# Mutating a minibinder against a Georgenia acetyltransferase

The target is an acetyltransferase (GNAT) family protein from Georgenia.

Target sequence: MTPAGADVGEGRGTLTGVEHTGDADVEVRDATPGDVPLLERVLPGNHAQQLANAAAGRRTFLVARCGEEPVGTAVVRWTGLPVDGHGAVAEIGSLEVVPARRGEGIGRLLVVAAEQRVRRRGGTAAAIVVAEDNGDARRLYERLGYRETGARRAVAGGAGLLLVRALAGD

Starting binder sequence: MTEEQLERLAKKLKEAGMKNIINLQIFEFPGGYLHVEFDYKHNKTGKWDVKPVDINYEGKTEDEVFEAIKLEIKEAQQ

Backbone model:
């Protein structure tokens, strides 16, 4: 699957005469049952299961929408990764942006929204996995303050690096 | 574990075709531990849940680690 975290567009939608697809039109919120059929048409993932996990409190399942159309997802996993120096850390994952909307800063909006959810639960750090060869995603996460932990996720076709960010108390 | 060992493990687990398991993740941490996490459906109740498991891989072969993970999944499902 194409990593959605590669969305490294430059800030809020560029005002080159038209602001029709930029960050200003995109809202991130918790997924609802109505989102699942729409997501199944445009993005990979186990969307119904993620919604069920969210309803049970095991995850937070976020959807980015442009109007009524979903354009991206993220999932916060609350089980806690044992990141040295940070304790049990929530993982921001399953980060996807529809191909047609990549490069518009939507990945950044999803990460920021996920971080706010971590702060709201009292978390002081968040973790993200990035493929080693995904330079765009790595630059985005580094710009947001994520750093390598030394841990990694096993994936077919290459390892993903586990990154961590200390979240400010505010 | 080496990156190549981790890739083989992930591929073997994906290819094992285990039923009623989704979102399986394996993290390798400094200190010789794997953190394994998966969604599973309990065989008797049909209820979905999530289970994190930490597995010490020091002194174990790749096959032993693979079988340990499969056992944890099996036990979680009942």
């Amino acid at each position: 699957m194409t990593p959605a975290g590669a969305d490294v567009g430059e800030g809020r939608g560029t005002l080159t005469g038209v602001e029709h697809t930029g960050d200003a039109d995109v809202e991130v919120r918790d997924a609802t049952p109505g989102d699942v059929p729409l997501l199944e048409r445009v993005l990979p993932g186990n969307h119904a299961q993620q919604l069920a996990n969210a309803a049970a409190g095991r995850r937070t399942f976020l959807v980015a929408r442009c109007g009524e159309e979903p354009v991206g997802t993220a999932v916060v996993r609350w089980t806690g990764l044992p990141v040295d120096g940070h304790g049990a850390v929530a993982e921001i994952g399953s980060l996807e942006v529809v191909p047609a909307r990549r490069g518009e800063g939507i990945g950044r909006l999803l990460v920021v929204a996920a971080e706010q959810r971590v702060r709201r639960r009292g978390g002081t750090a968040a973790a993200i996995v990035v493929a080693e060869d995904n330079g765009d995603a790595r630059r985005l996460y580094e710009r947001l303050g994520y750093r390598e932990t030394g841990a990694r996720r096993a994936v077919a076709g290459g390892a993903g690096l586990l990154l961590v960010r200390a979240l400010a108390g505010d | 574990m080496t990156e190549e060992q981790l890739e083989r493990l992930a591929k073997k687990l994906k290819e094992a075709g285990m039923k009623n398991i989704i979102n399986l993740q394996i993290f390798e941490f400094p200190g010789g531990y794997l953190h394994v996490e998966f969604d599973y459906k309990h065989n008797k109740t049909g209820k979905w849940d999530v289970k994190p498991v930490d597995i010490n891989y020091e002194g174990k072969t790749e096959d032993e680690v693979f079988e340990a993970i499969k056992l944890e999944i099996k036990e979680a499902q009942q």

All structures and binding effects here are predicted by computation, not measured in a laboratory.

## Round 1: L6F and E28D

Q: Could L6F and E28D boost the starting binder's affinity for the target?

A: Yes, they are predicted to boost it. In helix 1, the binder's Leu6 touches only target Ala154, while the larger Phe6 also reaches Arg152 and Arg153. In strand 1, Asp28 keeps glutamate's backbone hydrogen bond and salt bridge with target Arg152. Binder Ala10 loses contact with target Ala154 and Val155. The ring's wider reach may help, but neither mutation is tested alone. This variant becomes the current lead.

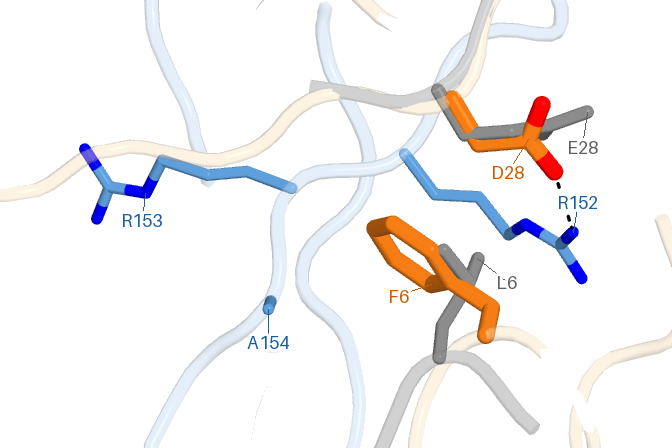
L6F and E28D, with old side chains in gray, new ones in orange, and target Arg152, Arg153 and Ala154 in blue. In every panel, a dashed line is a polar contact in that particular model; some don't hold up in repeat predictions, and the text doesn't count them.

## Round 2: F27E

Q: Is there any binding benefit from F27E?

A: None; it is a large predicted liability. The binder's Phe27, in strand 1, rests against target Leu81, Arg153 and Leu162. With glutamate there, the binder cannot be placed reliably, probably because a charge suits those leucines poorly. Phe27 stays.

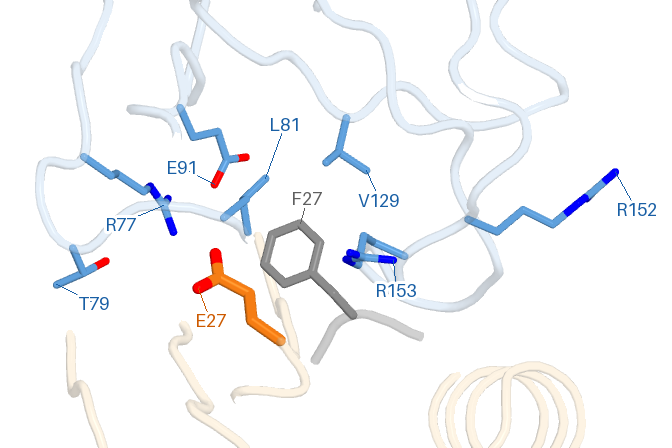
F27E among target residues including Leu81, Glu91 and Arg153.

## Round 3: P30Q

Q: Which label fits P30Q: beneficial, detrimental or neutral?

A: Detrimental, and strongly so in the prediction. The binder's Pro30, in the loop after strand 1, lies against target Gly150 and Ala151, whereas Gln30 only grazes Arg152. Binder Asn23 and Tyr33 also lose their hold on target Asn46 and Pro82, respectively. Proline's rigid ring may shape the loop to fit, and it is retained.

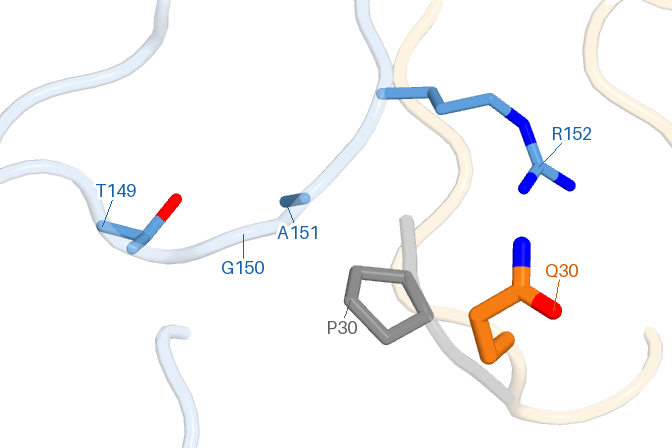
P30Q beside target Gly150, Ala151 and Arg152.

## Round 4: I26L

Q: Is the I26L variant worse at binding than the current lead?

A: Yes, it is predicted to be far worse. The binder's Ile26, in strand 1, makes a backbone hydrogen bond with target Ala154; the leucine variant has no dependable bound structure. Leucine offers the same backbone, so that contact does not explain the result. Isoleucine's beta branching, which favors strands, may matter. Ile26 stays.

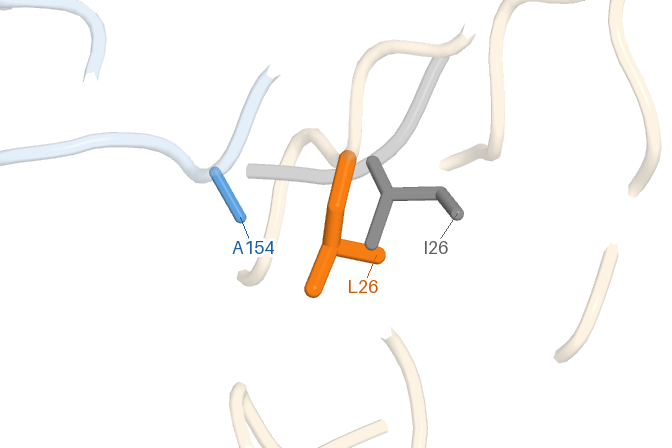
I26L beside target Ala154.

## Round 5: E7V

Q: Were the binder to carry E7V, how would it fare relative to the current lead?

A: Likely better, by the prediction. In helix 1, Val7 touches target Gly158 just as glutamate does, while binder Glu3 and Phe6 gain contact with target Ala159. A compact, uncharged side chain may let the helix settle against these small residues. E7V joins the current lead.

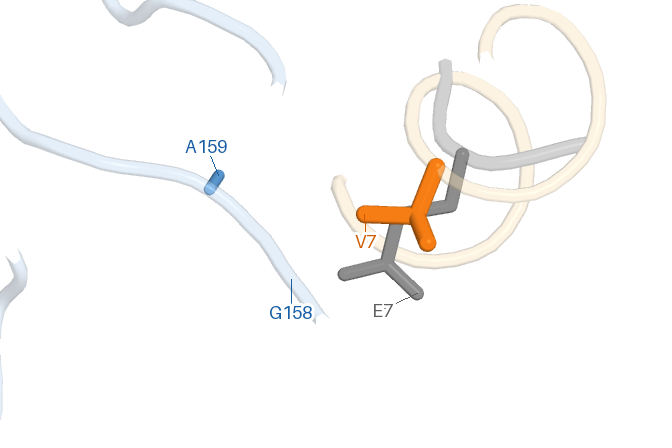
E7V beside target Gly158 and Ala159.

## Round 6: E3A and F6I

Q: Would one anticipate weaker binding with E3A and F6I than with the current lead?

A: Yes, weaker binding is predicted. In helix 1, Ala3 removes a like charge near target Glu132 but only brushes Arg152 and Ala159. Binder Ile6 keeps phenylalanine's contacts except target Ala159. Binder Ile26 loses its backbone bond to target Ala154, and binder Asp28 its salt bridge to target Arg152. Smaller helix side chains may thus loosen the strand too, though their effects cannot be separated. Neither is kept.

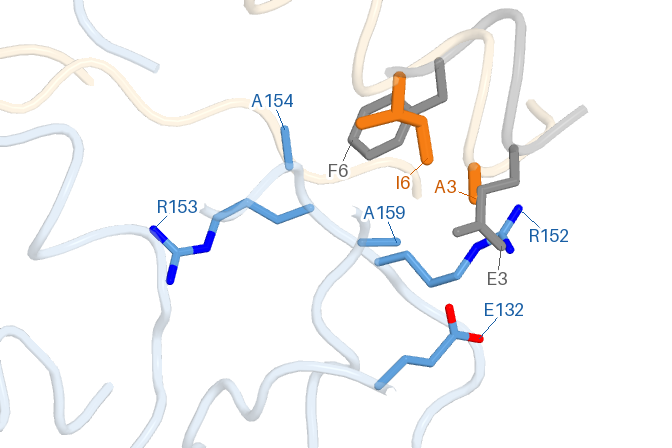
E3A and F6I near target Glu132, Arg152, Ala154 and Ala159.

## Round 7: F6Y

Q: Could F6Y strengthen binding over the current lead?

A: No, it is expected to reduce binding sharply. The binder's Phe6 spans target Arg152, Arg153, Ala154 and Ala159, of which Tyr6 keeps only Ala154. Binder Met1, Glu3 and Val7 lose contacts too, suggesting that the added hydroxyl fits poorly and displaces the helix. Phe6 stays.

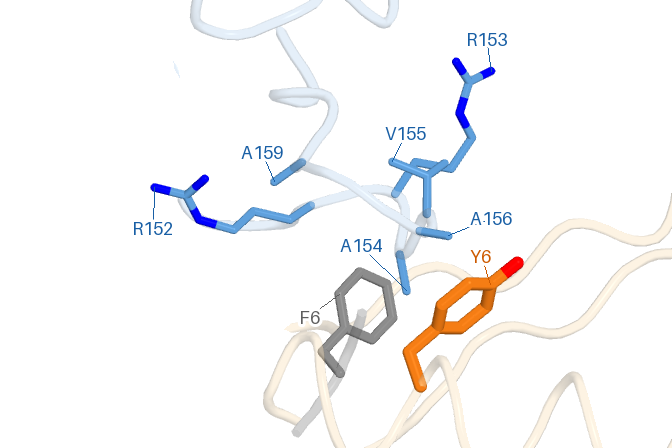
F6Y among target residues including Arg152, Ala154 and Ala159.

## Round 8: E3R

Q: Does E3R bring any binding benefit?

A: No benefit and no harm are predicted. The binder's Arg3 replaces a like-charge pairing with a salt bridge to target Glu132. However, binder positions 3 and 6 lose target Ala159, and binder Gln25 stops resting on target Arg153. The gain and losses may cancel. The current lead stands.

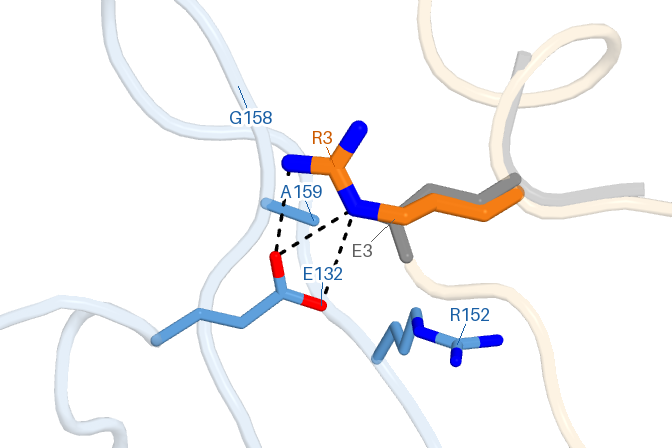
E3R near target Glu132, Arg152 and Ala159.

## Round 9: Y33M and D39Q

Q: Are Y33M and D39Q together beneficial, detrimental or neutral?

A: Neutral, as modelled. In binder strand 2, Met33 touches target Pro82 as tyrosine does. Binder Gln39 keeps aspartate's hydrogen bond to target Asn53 but, being uncharged, loses the salt bridge to Arg59. Binder Ile22 and Asn23 lose their contacts, while Phe29 gains one with target Val83. That bridge seems dispensable in this combination. Neither mutation is adopted.

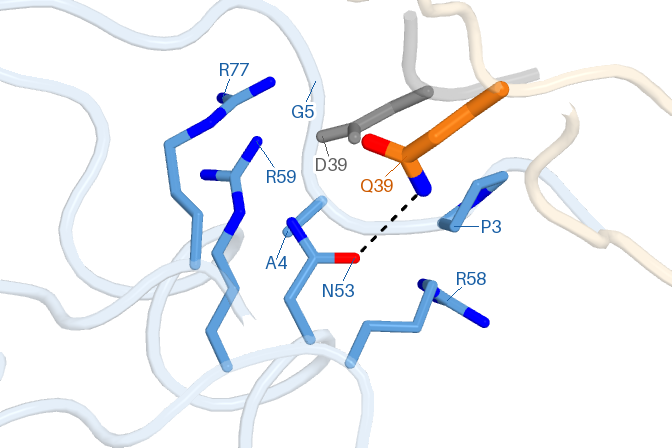
D39Q near target Asn53, Arg58, Arg59 and Arg77.

## Round 10: E3K and F29Q

Q: Is the variant with E3K and F29Q worse at binding than the current lead?

A: Yes, much worse in the prediction. Binder Lys3 trades contact with target Ala159 for a salt bridge to Glu132. In strand 1, binder Phe29 covers target Leu81, Pro82, Ala151 and Leu162, whereas Gln29 only hydrogen-bonds to the Pro82 backbone. Since the similar E3R is neutral, lost hydrophobic packing is the likelier cause, though F29Q is not tested alone. Both are dropped.

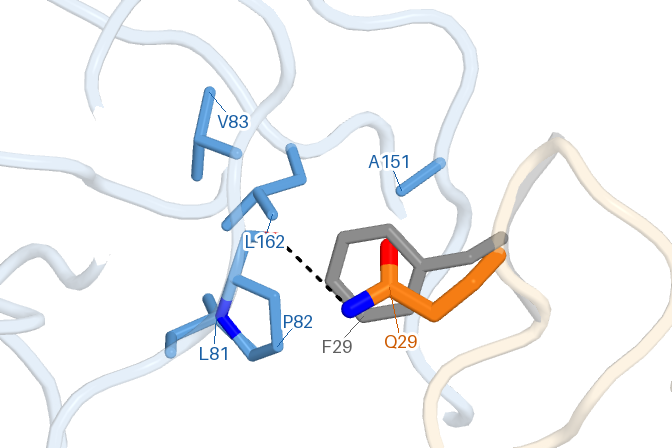
F29Q among target Leu81, Pro82, Val83, Ala151 and Leu162.

## Round 11: H35D and D49Y

Q: How would a binder carrying H35D and D49Y compare with the current lead?

A: It is expected to fare far worse. Binder His35 in strand 2 lies against target Leu81 and Pro82, and binder Asp49 in strand 3 forms a salt bridge with target Arg58. The variant yields no trustworthy binding arrangement. A charge beside nonpolar residues, the missing bridge, or both could be responsible. Neither mutation is kept.

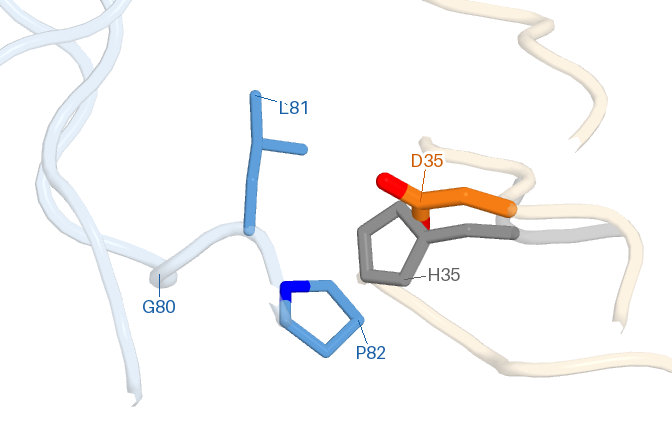
H35D laid onto the earlier design's pose, with target Gly80, Leu81 and Pro82.

## Round 12: N23D and F27Y

Q: Would one expect N23D and F27Y to weaken binding relative to the current lead?

A: No, better binding is predicted. In the loop before strand 1, binder Asp23 exchanges asparagine's hydrogen bond to target Asn46 for salt bridges with Arg59 and Arg77. Binder Tyr27 keeps target Leu81 and Arg153, loses Leu162, and gains packing and a hydrogen bond with Glu91. An acid suits the arginines and a hydroxyl suits the glutamate, so either mutation may contribute. Both enter the current lead.

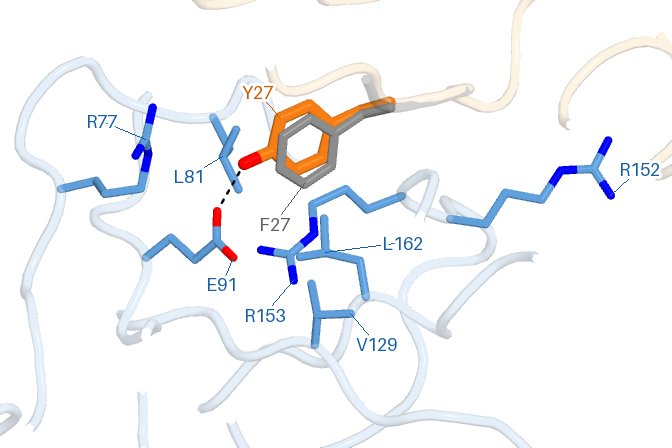
F27Y among target residues including Leu81, Glu91, Arg153 and Leu162.

## Round 13: Q25R and K60M

Q: Could Q25R and K60M boost the current lead's affinity?

A: No, predicted binding stays level. In strand 1, binder Gln25 touches and hydrogen-bonds to target Arg153. Its replacement leans on target Arg77, bringing positive charge near that residue and Arg59, and binder Glu37 loses its bridge to Arg77. A new hydrogen bond from binder Tyr33 to the backbone of target Pro82 may partly compensate. Binder loop position 60 makes no lasting contact either way. Neither mutation is adopted.

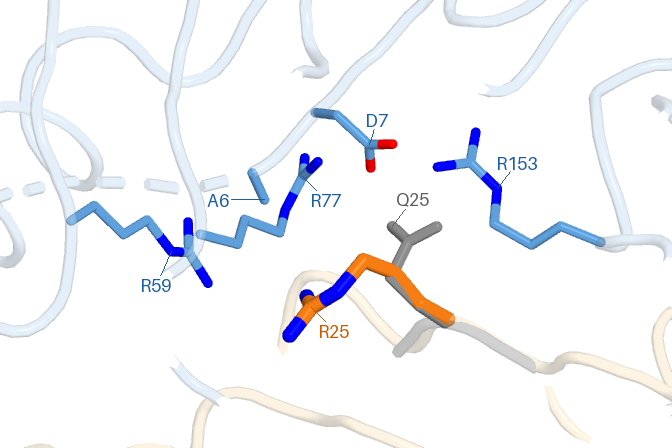
Q25R near target Arg59, Arg77 and Arg153.

## Round 14: Y33F

Q: Is any binding benefit to be had from Y33F?

A: The prediction shows neither benefit nor harm. Either ring at binder position 33 rests on target Pro82, so the hydroxyl appears unnecessary. The current lead keeps Tyr33.

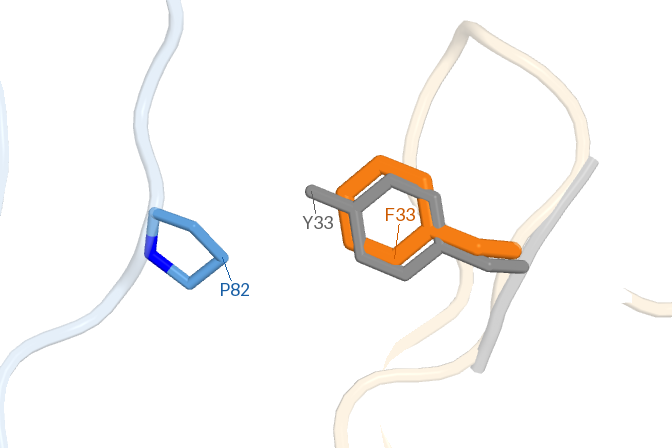
Y33F beside target Pro82.

## Round 15: V7M and K14H

Q: Which describes V7M with K14H: beneficial, detrimental or neutral?

A: Neutral, as computed. In binder helix 1, the longer Met7 adds target Ala154 and Ala159 to valine's contact with Gly158. Binder Lys14 only skims target Ala154, and His14 makes no persistent contact. Extra contacts need not improve a design, and the current lead is unchanged.

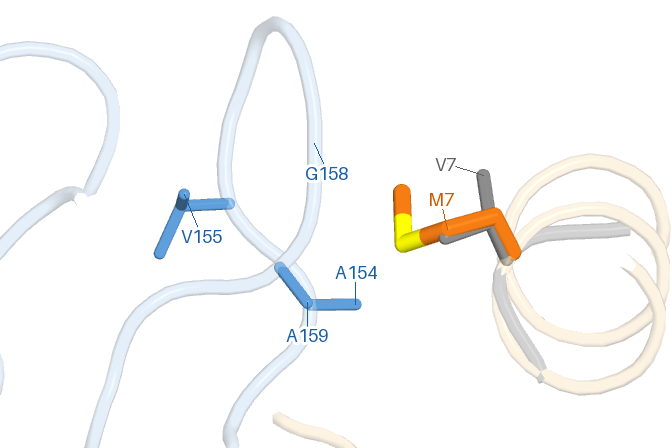
V7M near target Ala154, Gly158 and Ala159.

## Round 16: E37G and V50K

Q: Does the variant with E37G and V50K bind worse than the current lead?

A: Yes, it is predicted to bind worse. In strand 2, binder Glu37 forms a salt bridge with target Arg77 and a hydrogen bond with Thr79; glycine supplies neither. In strand 3, binder Val50 sits against target Arg58 and Thr79, while lysine scarcely reaches target Trp78. Binder Asp39 gains a bridge to target Arg58 but loses its bond to Asn53. Removing an acid and adding a base may both suit this arginine-rich surface poorly. Both are discarded.

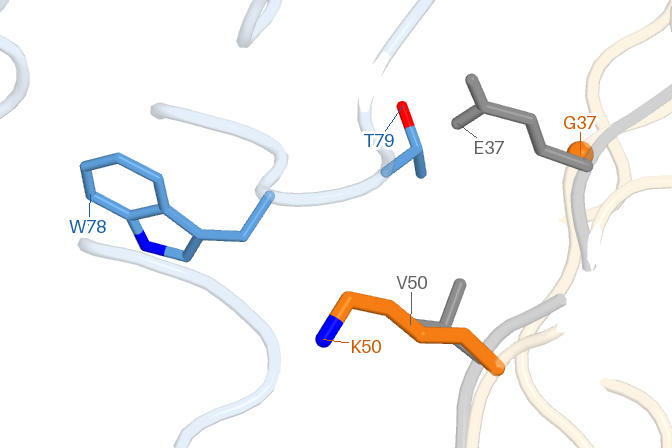
E37G and V50K near target Trp78 and Thr79, with the old binder laid onto the new pose.

## Round 17: Y27V and E37Q

Q: Were the binder to carry Y27V and E37Q, how would it compare with the current lead?

A: Far worse, according to the prediction. Binder Val27 still touches target Leu81 and Arg153 but loses tyrosine's interactions with Glu91. Binder Gln37 gives up target Arg77 and Thr79 for a hydrogen bond to the backbone of Gly80. Each mutation loses a charged partner, so either could contribute. Neither is carried forward.

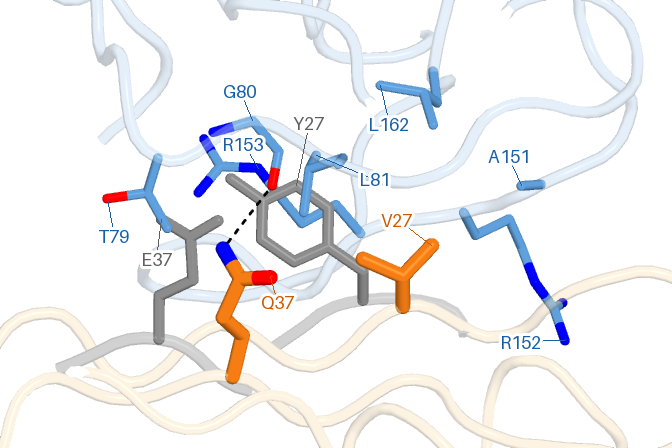
Y27V and E37Q near target Thr79, Gly80, Leu81 and Arg153.

## Round 18: I26L and V50S

Q: Would one anticipate that I26L with V50S binds less well than the current lead?

A: Yes, much weaker binding is predicted. Binder Ile26 pairs its backbone with target Ala154, and binder Val50 touches target Arg58 and Thr79. The variant cannot be positioned with confidence. I26L alone has that effect in round 4, so it probably suffices here, leaving the role of V50S unknown. Both are rejected.

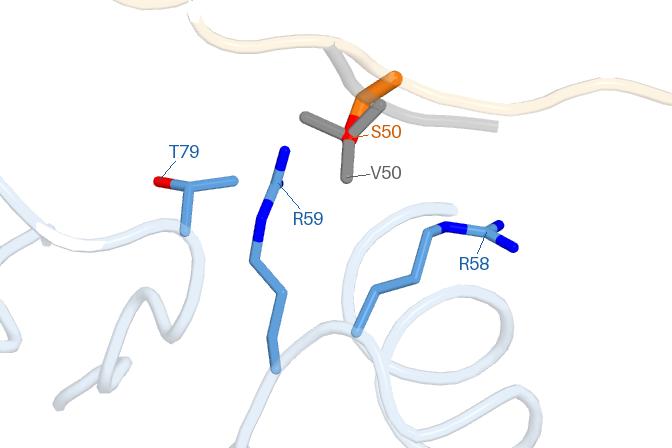
V50S laid onto the earlier design's pose, with target Arg58, Arg59 and Thr79.

## What this target wants from a binder

The best design carries L6F, E7V, N23D, F27Y and E28D. It is predicted to bind far better than the starting design, with a confidently modelled interface.

Final binder sequence: MTEEQFVRLAKKLKEAGMKNIIDLQIYDFPGGYLHVEFDYKHNKTGKWDVKPVDINYEGKTEDEVFEAIKLEIKEAQQ

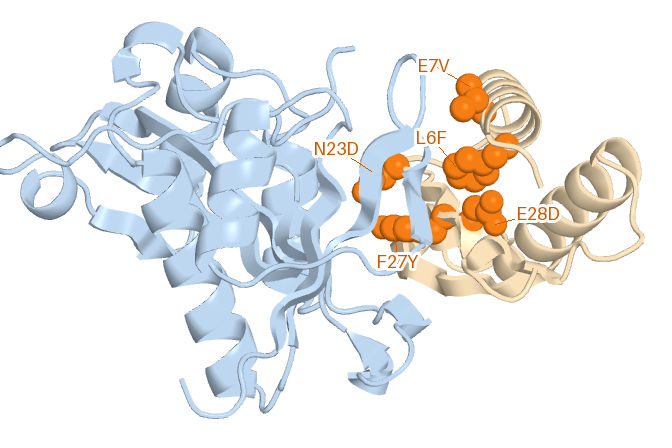
The final complex, with the target in pale blue, the binder in pale orange and the side chains that differ from the start as orange spheres.

The predictions favor a binder strand whose Ile26 and Asp28 pair with the backbone of target Ala154 and Arg152, followed by a proline at position 30. Aromatic side chains at binder positions 27 and 29 cover the target patch around Leu81, Pro82 and Leu162, with Tyr27 also bonding to target Glu91. On the binder's helix, the favored choices are phenylalanine at 6 and a nonpolar residue such as valine at 7. Acids at binder positions 23 and 37 complement the target's Arg59 and Arg77 region, though their support comes from paired mutations. Binder positions 3 and 33 tolerate some variation.

The predictions argue against tyrosine at binder position 6, leucine at 26, glutamate at 27 and glutamine at 30. Paired mutations also counsel caution about glutamine at 29, aspartate at 35 and removing the acid at 37.